# Design review of a nanobody against a Thermaceae helix-turn-helix protein

The target was a helix-turn-helix domain-containing protein from Thermaceae, possibly just one domain of the full protein.

Target sequence: MGNFRYIELSQEEDEQLRAIEQSPHMNKKVRLRSQMIRLSNQRWEMSRIAGYVGCHVRTVGAALNAWVSRKFEGLADRPQKGNRRKLHAEALQFMRDKLAEDRCWN

Starting nanobody (VHH) sequence: QVQLQESGGGLVQPGGSLRLSCAASGSIFEIIIMGWYRQAPGKQREQVATITSGGVEIYADSVKGRFTISRDNAKNTVYLQMNSLKPEDTAVYYCNAVVLIGGDSIKRSWGQGTQVTVSS

The site comprised the target's helical stretch from Glu12 to Ile20, the loop after it (Ser23 to Asn27), Val30, and a second stretch from Phe72 to Ala76. Both chains are numbered sequentially, so binder positions follow no antibody numbering scheme.

Every structure and outcome here was computed, and none rests on a binding measurement. Each variant made two swaps in the binder and was compared with the working design, the best one up to that point.

Variant 1. F29R/R108Q changed the binder's Phe29 in CDR1, which had no steady target contact, and Arg108 in CDR3, which lay against the target's Phe72 and made a backbone hydrogen bond to Glu73. Predicted affinity rose sharply, and this became the working design. Gln108 kept the bond and packed against Glu73 instead, while Arg29 stayed clear of the target. These modest contact changes did not explain so large a gain, and neither swap could be credited alone.

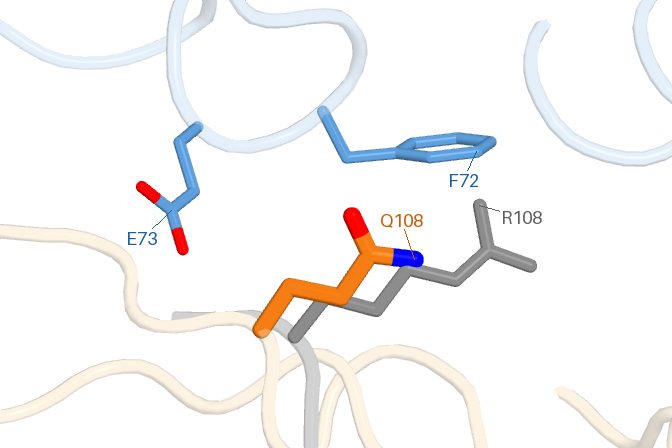
R108Q beside the target's Phe72 and Glu73, with the old side chain gray, the new one orange and target residues blue. Throughout, dashed lines are the polar contacts of just the one model drawn; the text goes by what most predictions agree on, which may be fewer bonds.

Variant 2. In T52L/D104E, the outgoing Thr52 of CDR2 rested on the target's Ala19, and Asp104 of CDR3 grazed its Asn27 and Ala76. The pair was predicted to be harmful and was dropped. Leu52 reached the target's Gln16 as well as Ala19, Glu104 added nothing, and the binder's Ile33 lost the target's Ile20. The bulkier leucine may have disturbed neighboring packing.

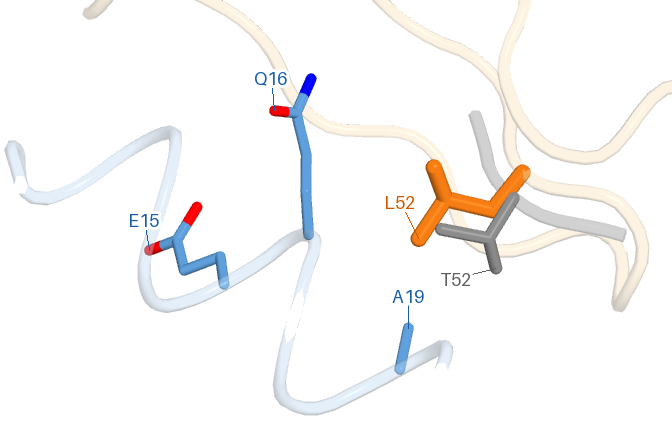
T52L with the target's Glu15, Gln16 and Ala19.

Variant 3. I33V/K107N shortened Ile33 in CDR1, which packed against the target's Gln16, Ile20 and Phe72, and replaced Lys107 in CDR3, which brushed its Glu73. Predicted affinity fell steeply, so neither swap was kept. The pose shifted, leaving Val33 on the target's Gln16 and Ala19 and breaking the hydrogen bond from the binder's Thr50 to Gln16. Asn107 still only brushed Glu73. Lost nonpolar packing at position 33 was a plausible cause.

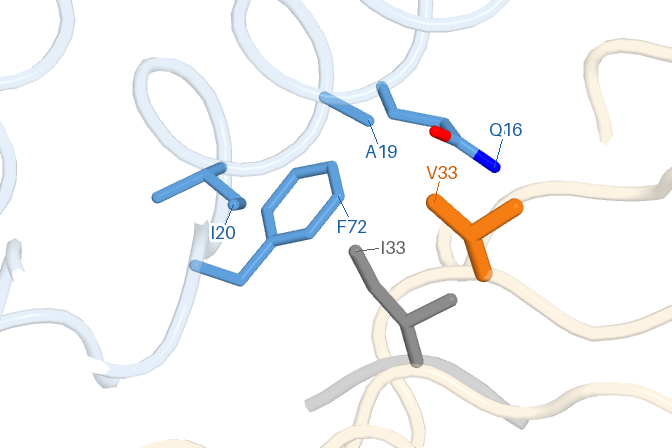
I33V with the target's Gln16, Ala19, Ile20 and Phe72.

Variant 4. I58K/K107T replaced Ile58 in CDR2, which lay along the target's Glu12, Glu15 and Gln16, and again Lys107, at the edge of its Glu73. This was predicted to be helpful and became the working design. Thr107 hydrogen-bonded to Glu73, and the pose shifted: the binder's Ile32 gained the target's Ala19, while Ile33 traded Ile20 and Phe72 for Glu15 and Ala19. Lys58 sat near the target's like-charged Arg18, so the new bond or the reseating seemed a likelier source of the gain than lysine's own contacts.

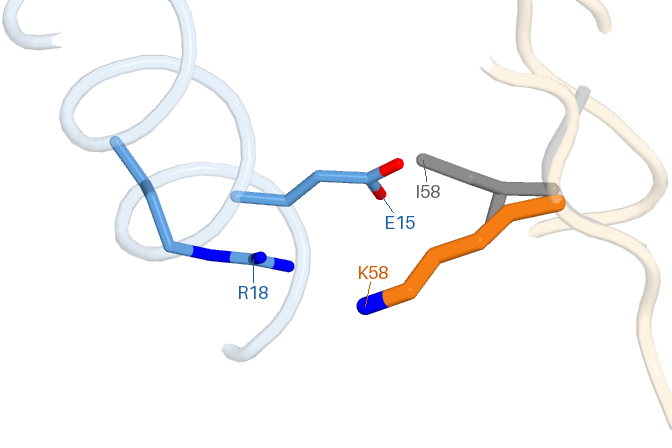
I58K near the target's Glu15 and Arg18, with the old binder laid onto the new pose.

Variant 5. T50Y/I106V altered two well-engaged residues. Thr50 in CDR2 now packed against and hydrogen-bonded to the target's Glu15, and Ile106 in CDR3 touched its Ile20, Met26, Val30, Phe72 and Leu75. Predicted affinity held level, and the working design stood. Tyr50 kept the packing without the bond, and Val106 retained only Met26 and Phe72. New links, from the binder's Lys58 to Glu15 and its Glu30 to the target's Ser23, may have compensated.

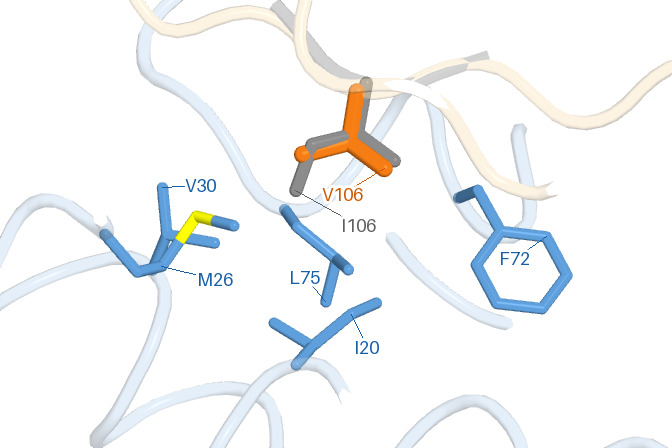
I106V among the target's Ile20, Met26, Val30, Phe72 and Leu75.

Variant 6. I32V/V98I trimmed Ile32 in CDR1, which covered the target's Ala19, Ile20 and Met26, and enlarged Val98 in CDR3, which met its Gln16, Ile20 and Phe72. The combination was predicted to be harmless but was not adopted. Val32 lost Met26, Ile98 kept the same partners, and the binder's Glu30 and Leu100 reached the target's His25. Both positions apparently tolerated a similar branched, nonpolar side chain.

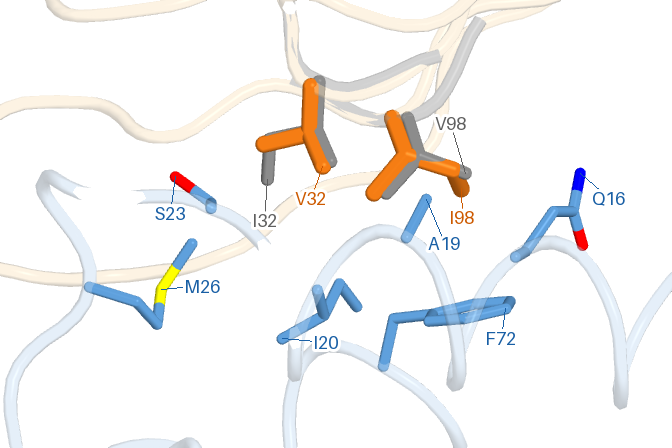
I32V and V98I with the target's Gln16, Ala19, Ile20, Met26 and Phe72.

Variant 7. I33V/V98I paired the same enlargement of Val98 with a shortening of Ile33, which now lay on the target's Glu15, Gln16 and Ala19. Predicted affinity fell, and the variant was set aside. Ile98 again kept its partners, but Val33 and the binder's Thr50 both lost Glu15. Since V98I had been tolerated in variant 6, the shorter residue at 33 was the likelier cause.

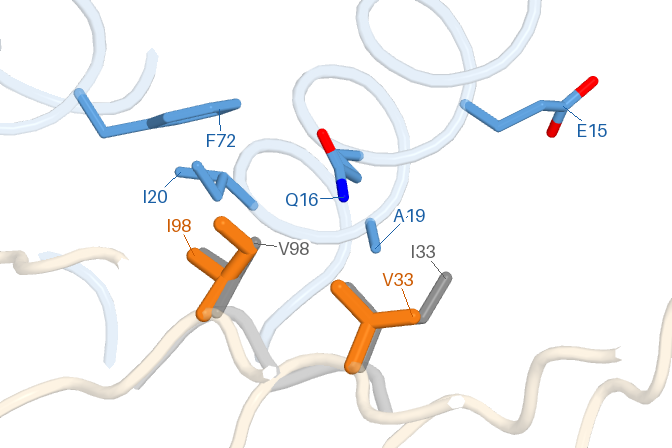
V98I and I33V with the target's Glu15, Gln16, Ala19, Ile20 and Phe72.

Variant 8. D104T/S105D changed two lightly engaged CDR3 residues: Asp104 skimmed the target's Asn27, Val30 and Ala76, and Ser105 only Ala76. With predicted affinity essentially unchanged, neither was retained. Thr104 packed against all three and hydrogen-bonded to the backbone of the target's Asp77, while Asp105 formed a salt bridge with its Arg78. However, the binder's Ile106 lost the target's Val30 and Leu75, which may have canceled those gains.

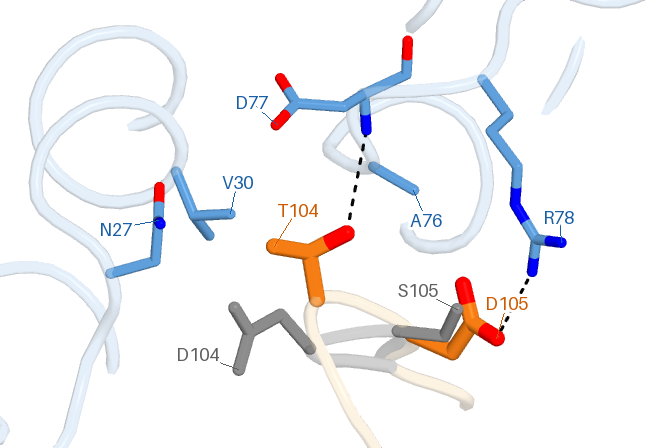
D104T and S105D with the target's Asn27, Val30, Ala76, Asp77 and Arg78.

Variant 9. I33N/N96Q made Ile33 polar where it lay on the target's Glu15, Gln16 and Ala19, and lengthened Asn96 in CDR3, which hydrogen-bonded to Gln16. The swaps were predicted to be very harmful and were discarded. Gln96 preserved the bond, but Asn33 touched only Gln16, and the binder's Thr50, Val98 and Ile106 each lost some packing. Asparagine probably could not replace isoleucine's nonpolar surface against the helix.

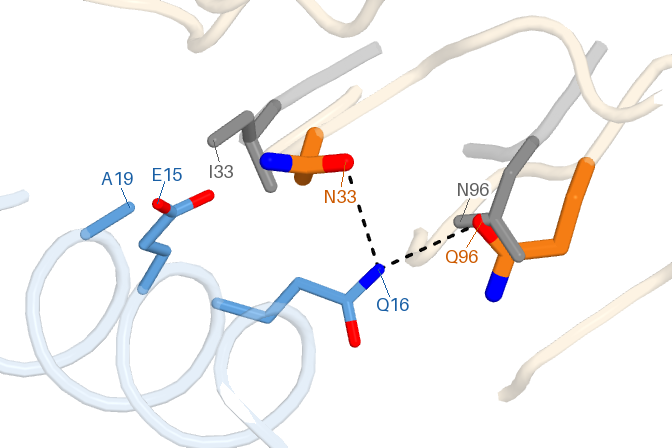
I33N and N96Q with the target's Glu15, Gln16 and Ala19.

Variant 10. T50H/I106M returned to Thr50, bonded to the target's Glu15, and Ile106, seated in its hydrophobic patch. Predicted affinity dropped, leaving the working design in place. His50 packed against Glu15 without the hydrogen bond, and Met106 kept the target's Ile20, Met26 and Phe72 but missed Val30 and Leu75. Variant 5 had absorbed similar losses, so the contacts did not explain the difference.

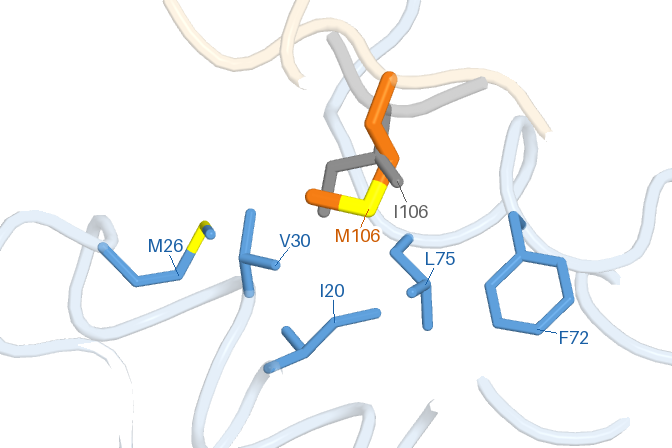
I106M among the target's Ile20, Met26, Val30, Phe72 and Leu75.

Variant 11. I31V/G54E involved Ile31 in CDR1 and Gly54 in CDR2, neither in steady contact with the target. The changes were predicted to be harmless and were not carried forward. Val31 remained free, and Glu54 reached the target's Pro24, a contact probably too peripheral to matter.

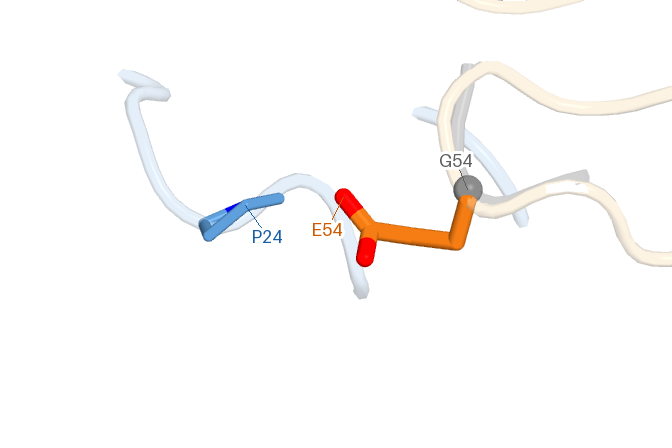
G54E beside the target's Pro24.

Variant 12. R29H/T50P exchanged Arg29, which had no steady partner, and Thr50, which held the target's Glu15. A large fall in predicted affinity ruled it out. His29 made no steady contact either, Pro50 hardly reached Glu15, and the binder's Ile33 lost that residue too. Proline lacks a backbone NH and may have distorted the strand, though an effect from position 29 could not be excluded.

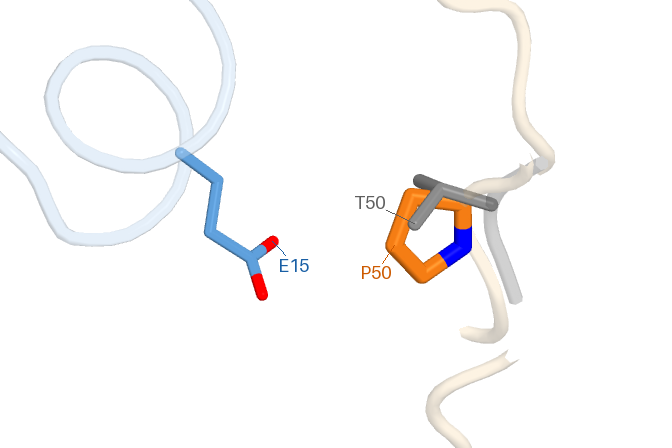
T50P beside the target's Glu15.

Variant 13. S105T/T107R replaced Ser105, just touching the target's Ala76, and Thr107, hydrogen-bonded to its Glu73. Predicted affinity stayed about the same, as did the working design. Thr105 remained marginal, and Arg107 formed a salt bridge with Glu73. One polar link seemed to substitute for the other.

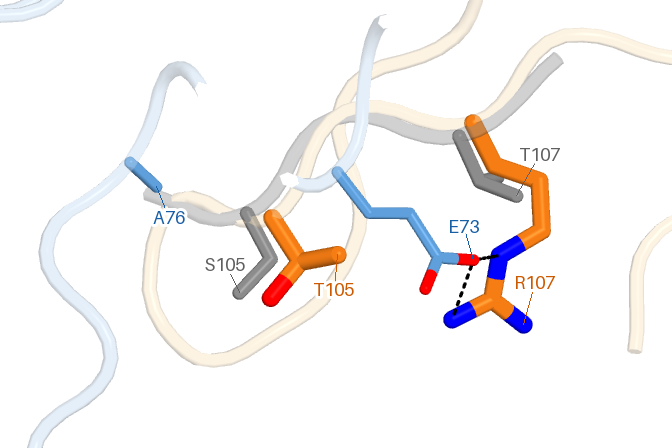
T107R and S105T with the target's Glu73 and Ala76.

Variant 14. R29K/T50L kept a positive charge at the non-contacting Arg29 and put leucine in place of Thr50, the partner of the target's Glu15. It was predicted to be strongly harmful and was not kept. Lys29 stayed off the target, Leu50 only grazed its Ala19, and the binder's Ile33 also lost Glu15. As in variant 12, losing Glu15 from both positions was a plausible cause, but Arg29 had again changed too.

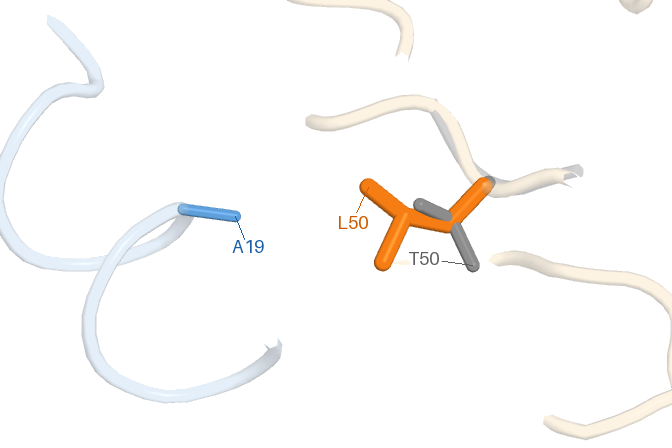
T50L near the target's Ala19, with the old binder laid onto the new pose.

Variant 15. I32H/I33Q made both isoleucines polar: Ile32, on the target's Ala19, Ile20 and Met26, and Ile33, on its Glu15, Gln16 and Ala19. Predicted affinity fell a long way, and the pair was dropped. His32 kept its partners and added a hydrogen bond to the Ala19 backbone. Gln33 retained only Gln16, while the binder's Thr50 lost Glu15 and Val98 lost Ile20. The resemblance to variant 9 pointed toward position 33.

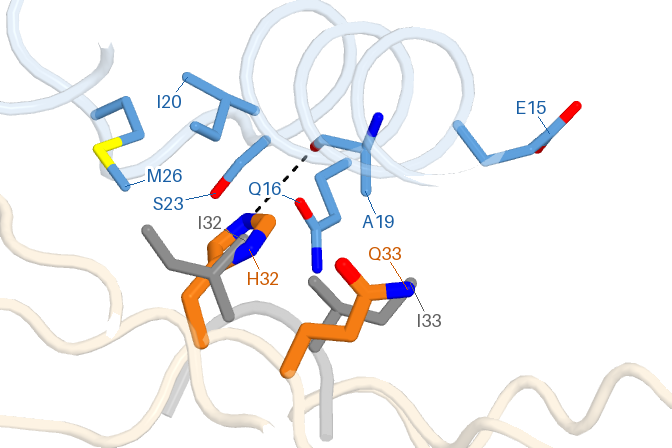
I32H and I33Q with the target's Glu15, Gln16, Ala19, Ile20 and Met26.

Variant 16. E30I/N96Y replaced Glu30 in CDR1, at the fringe of the target's Ser23 and His25, and Asn96, hydrogen-bonded to its Gln16. This was predicted to be severely harmful and went no further. The complex could not be modeled with confidence, so no new contacts could be assigned. Tyrosine may have been too bulky where asparagine and glutamine had both reached Gln16, but that remained conjecture.

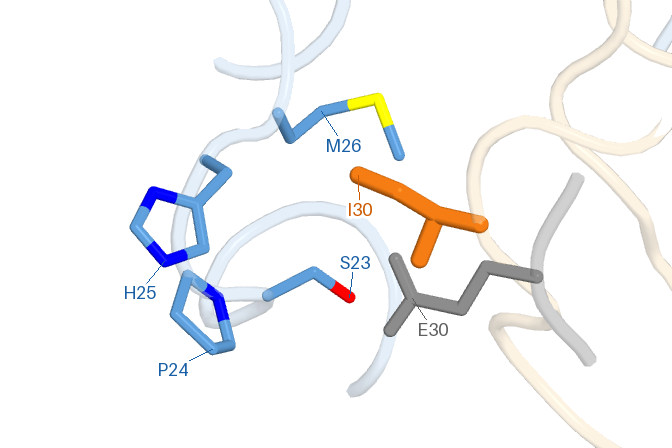
E30I with the target's Ser23, Pro24, His25 and Met26.

Variant 17. V98S/I106V shrank Val98, against the target's Gln16, Ile20 and Phe72, and Ile106, which shared Ile20 and Phe72 with it. Predicted affinity fell heavily, and the working design was retained. Ser98 hydrogen-bonded to Gln16 but lost Ile20 and Phe72, and Val106 kept only Met26 and Phe72. Because I106V had been tolerated in variant 5, the likely cause was the polar serine, or both positions leaving Ile20 together.

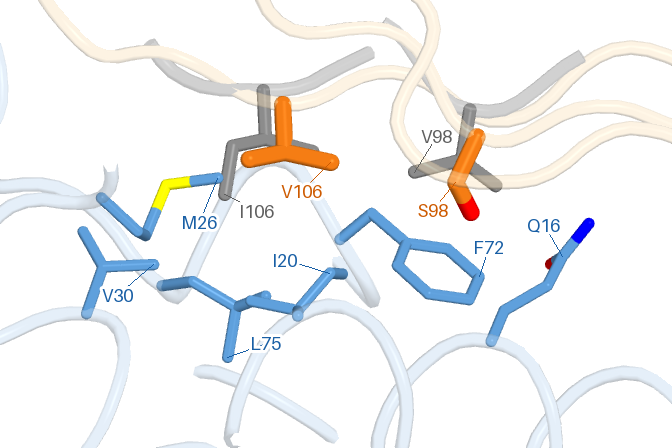
I106V and V98S with the target's Gln16, Ile20, Met26, Val30, Phe72 and Leu75.

The best design overall was variant 4, carrying F29R/I58K/K107T/R108Q. Its predicted affinity was far above that of the start, and its interface was modeled with confidence.

Final sequence: QVQLQESGGGLVQPGGSLRLSCAASGSIREIIIMGWYRQAPGKQREQVATITSGGVEKYADSVKGRFTISRDNAKNTVYLQMNSLKPEDTAVYYCNAVVLIGGDSITQSWGQGTQVTVSS

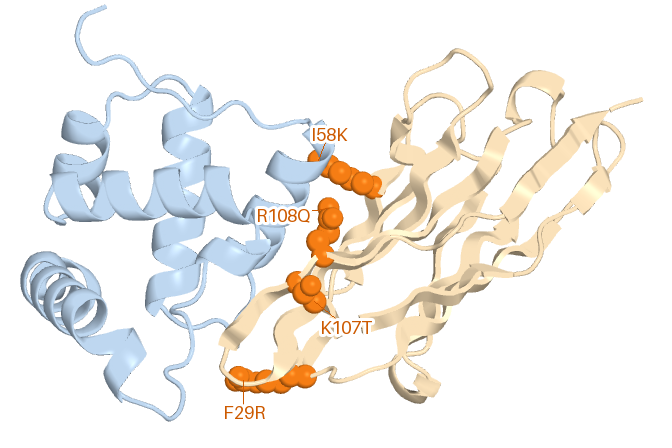
The final complex, with the target pale blue, the binder pale orange and side chains that differ from the start as orange spheres.

The predictions favored a branched, nonpolar core at binder positions 32, 33, 98 and 106, covering the target's helix from Glu15 to Ile20 and the patch formed with Met26, Val30, Phe72 and Leu75. Isoleucine was preferred at 33, since every variant replacing it lost predicted affinity. Valine or isoleucine served at 98, and valine was tolerated at 32 and 106 in particular pairings.

Around that core, they favored Thr50 against the target's Glu15 (tyrosine was tolerated once), Asn96 bonded to its Gln16, threonine or arginine at 107 facing Glu73, and Gln108 by Phe72. Arg29 and Lys58 came with the predicted gains, though their own contributions were never isolated. Since all swaps came in pairs, the cautions are inferences: avoid shorter or polar residues at 33, serine at 98, proline or leucine at 50 and possibly a bulky ring at 96. Extra contacts at the rim, from positions 54, 104 and 105, brought no net predicted benefit.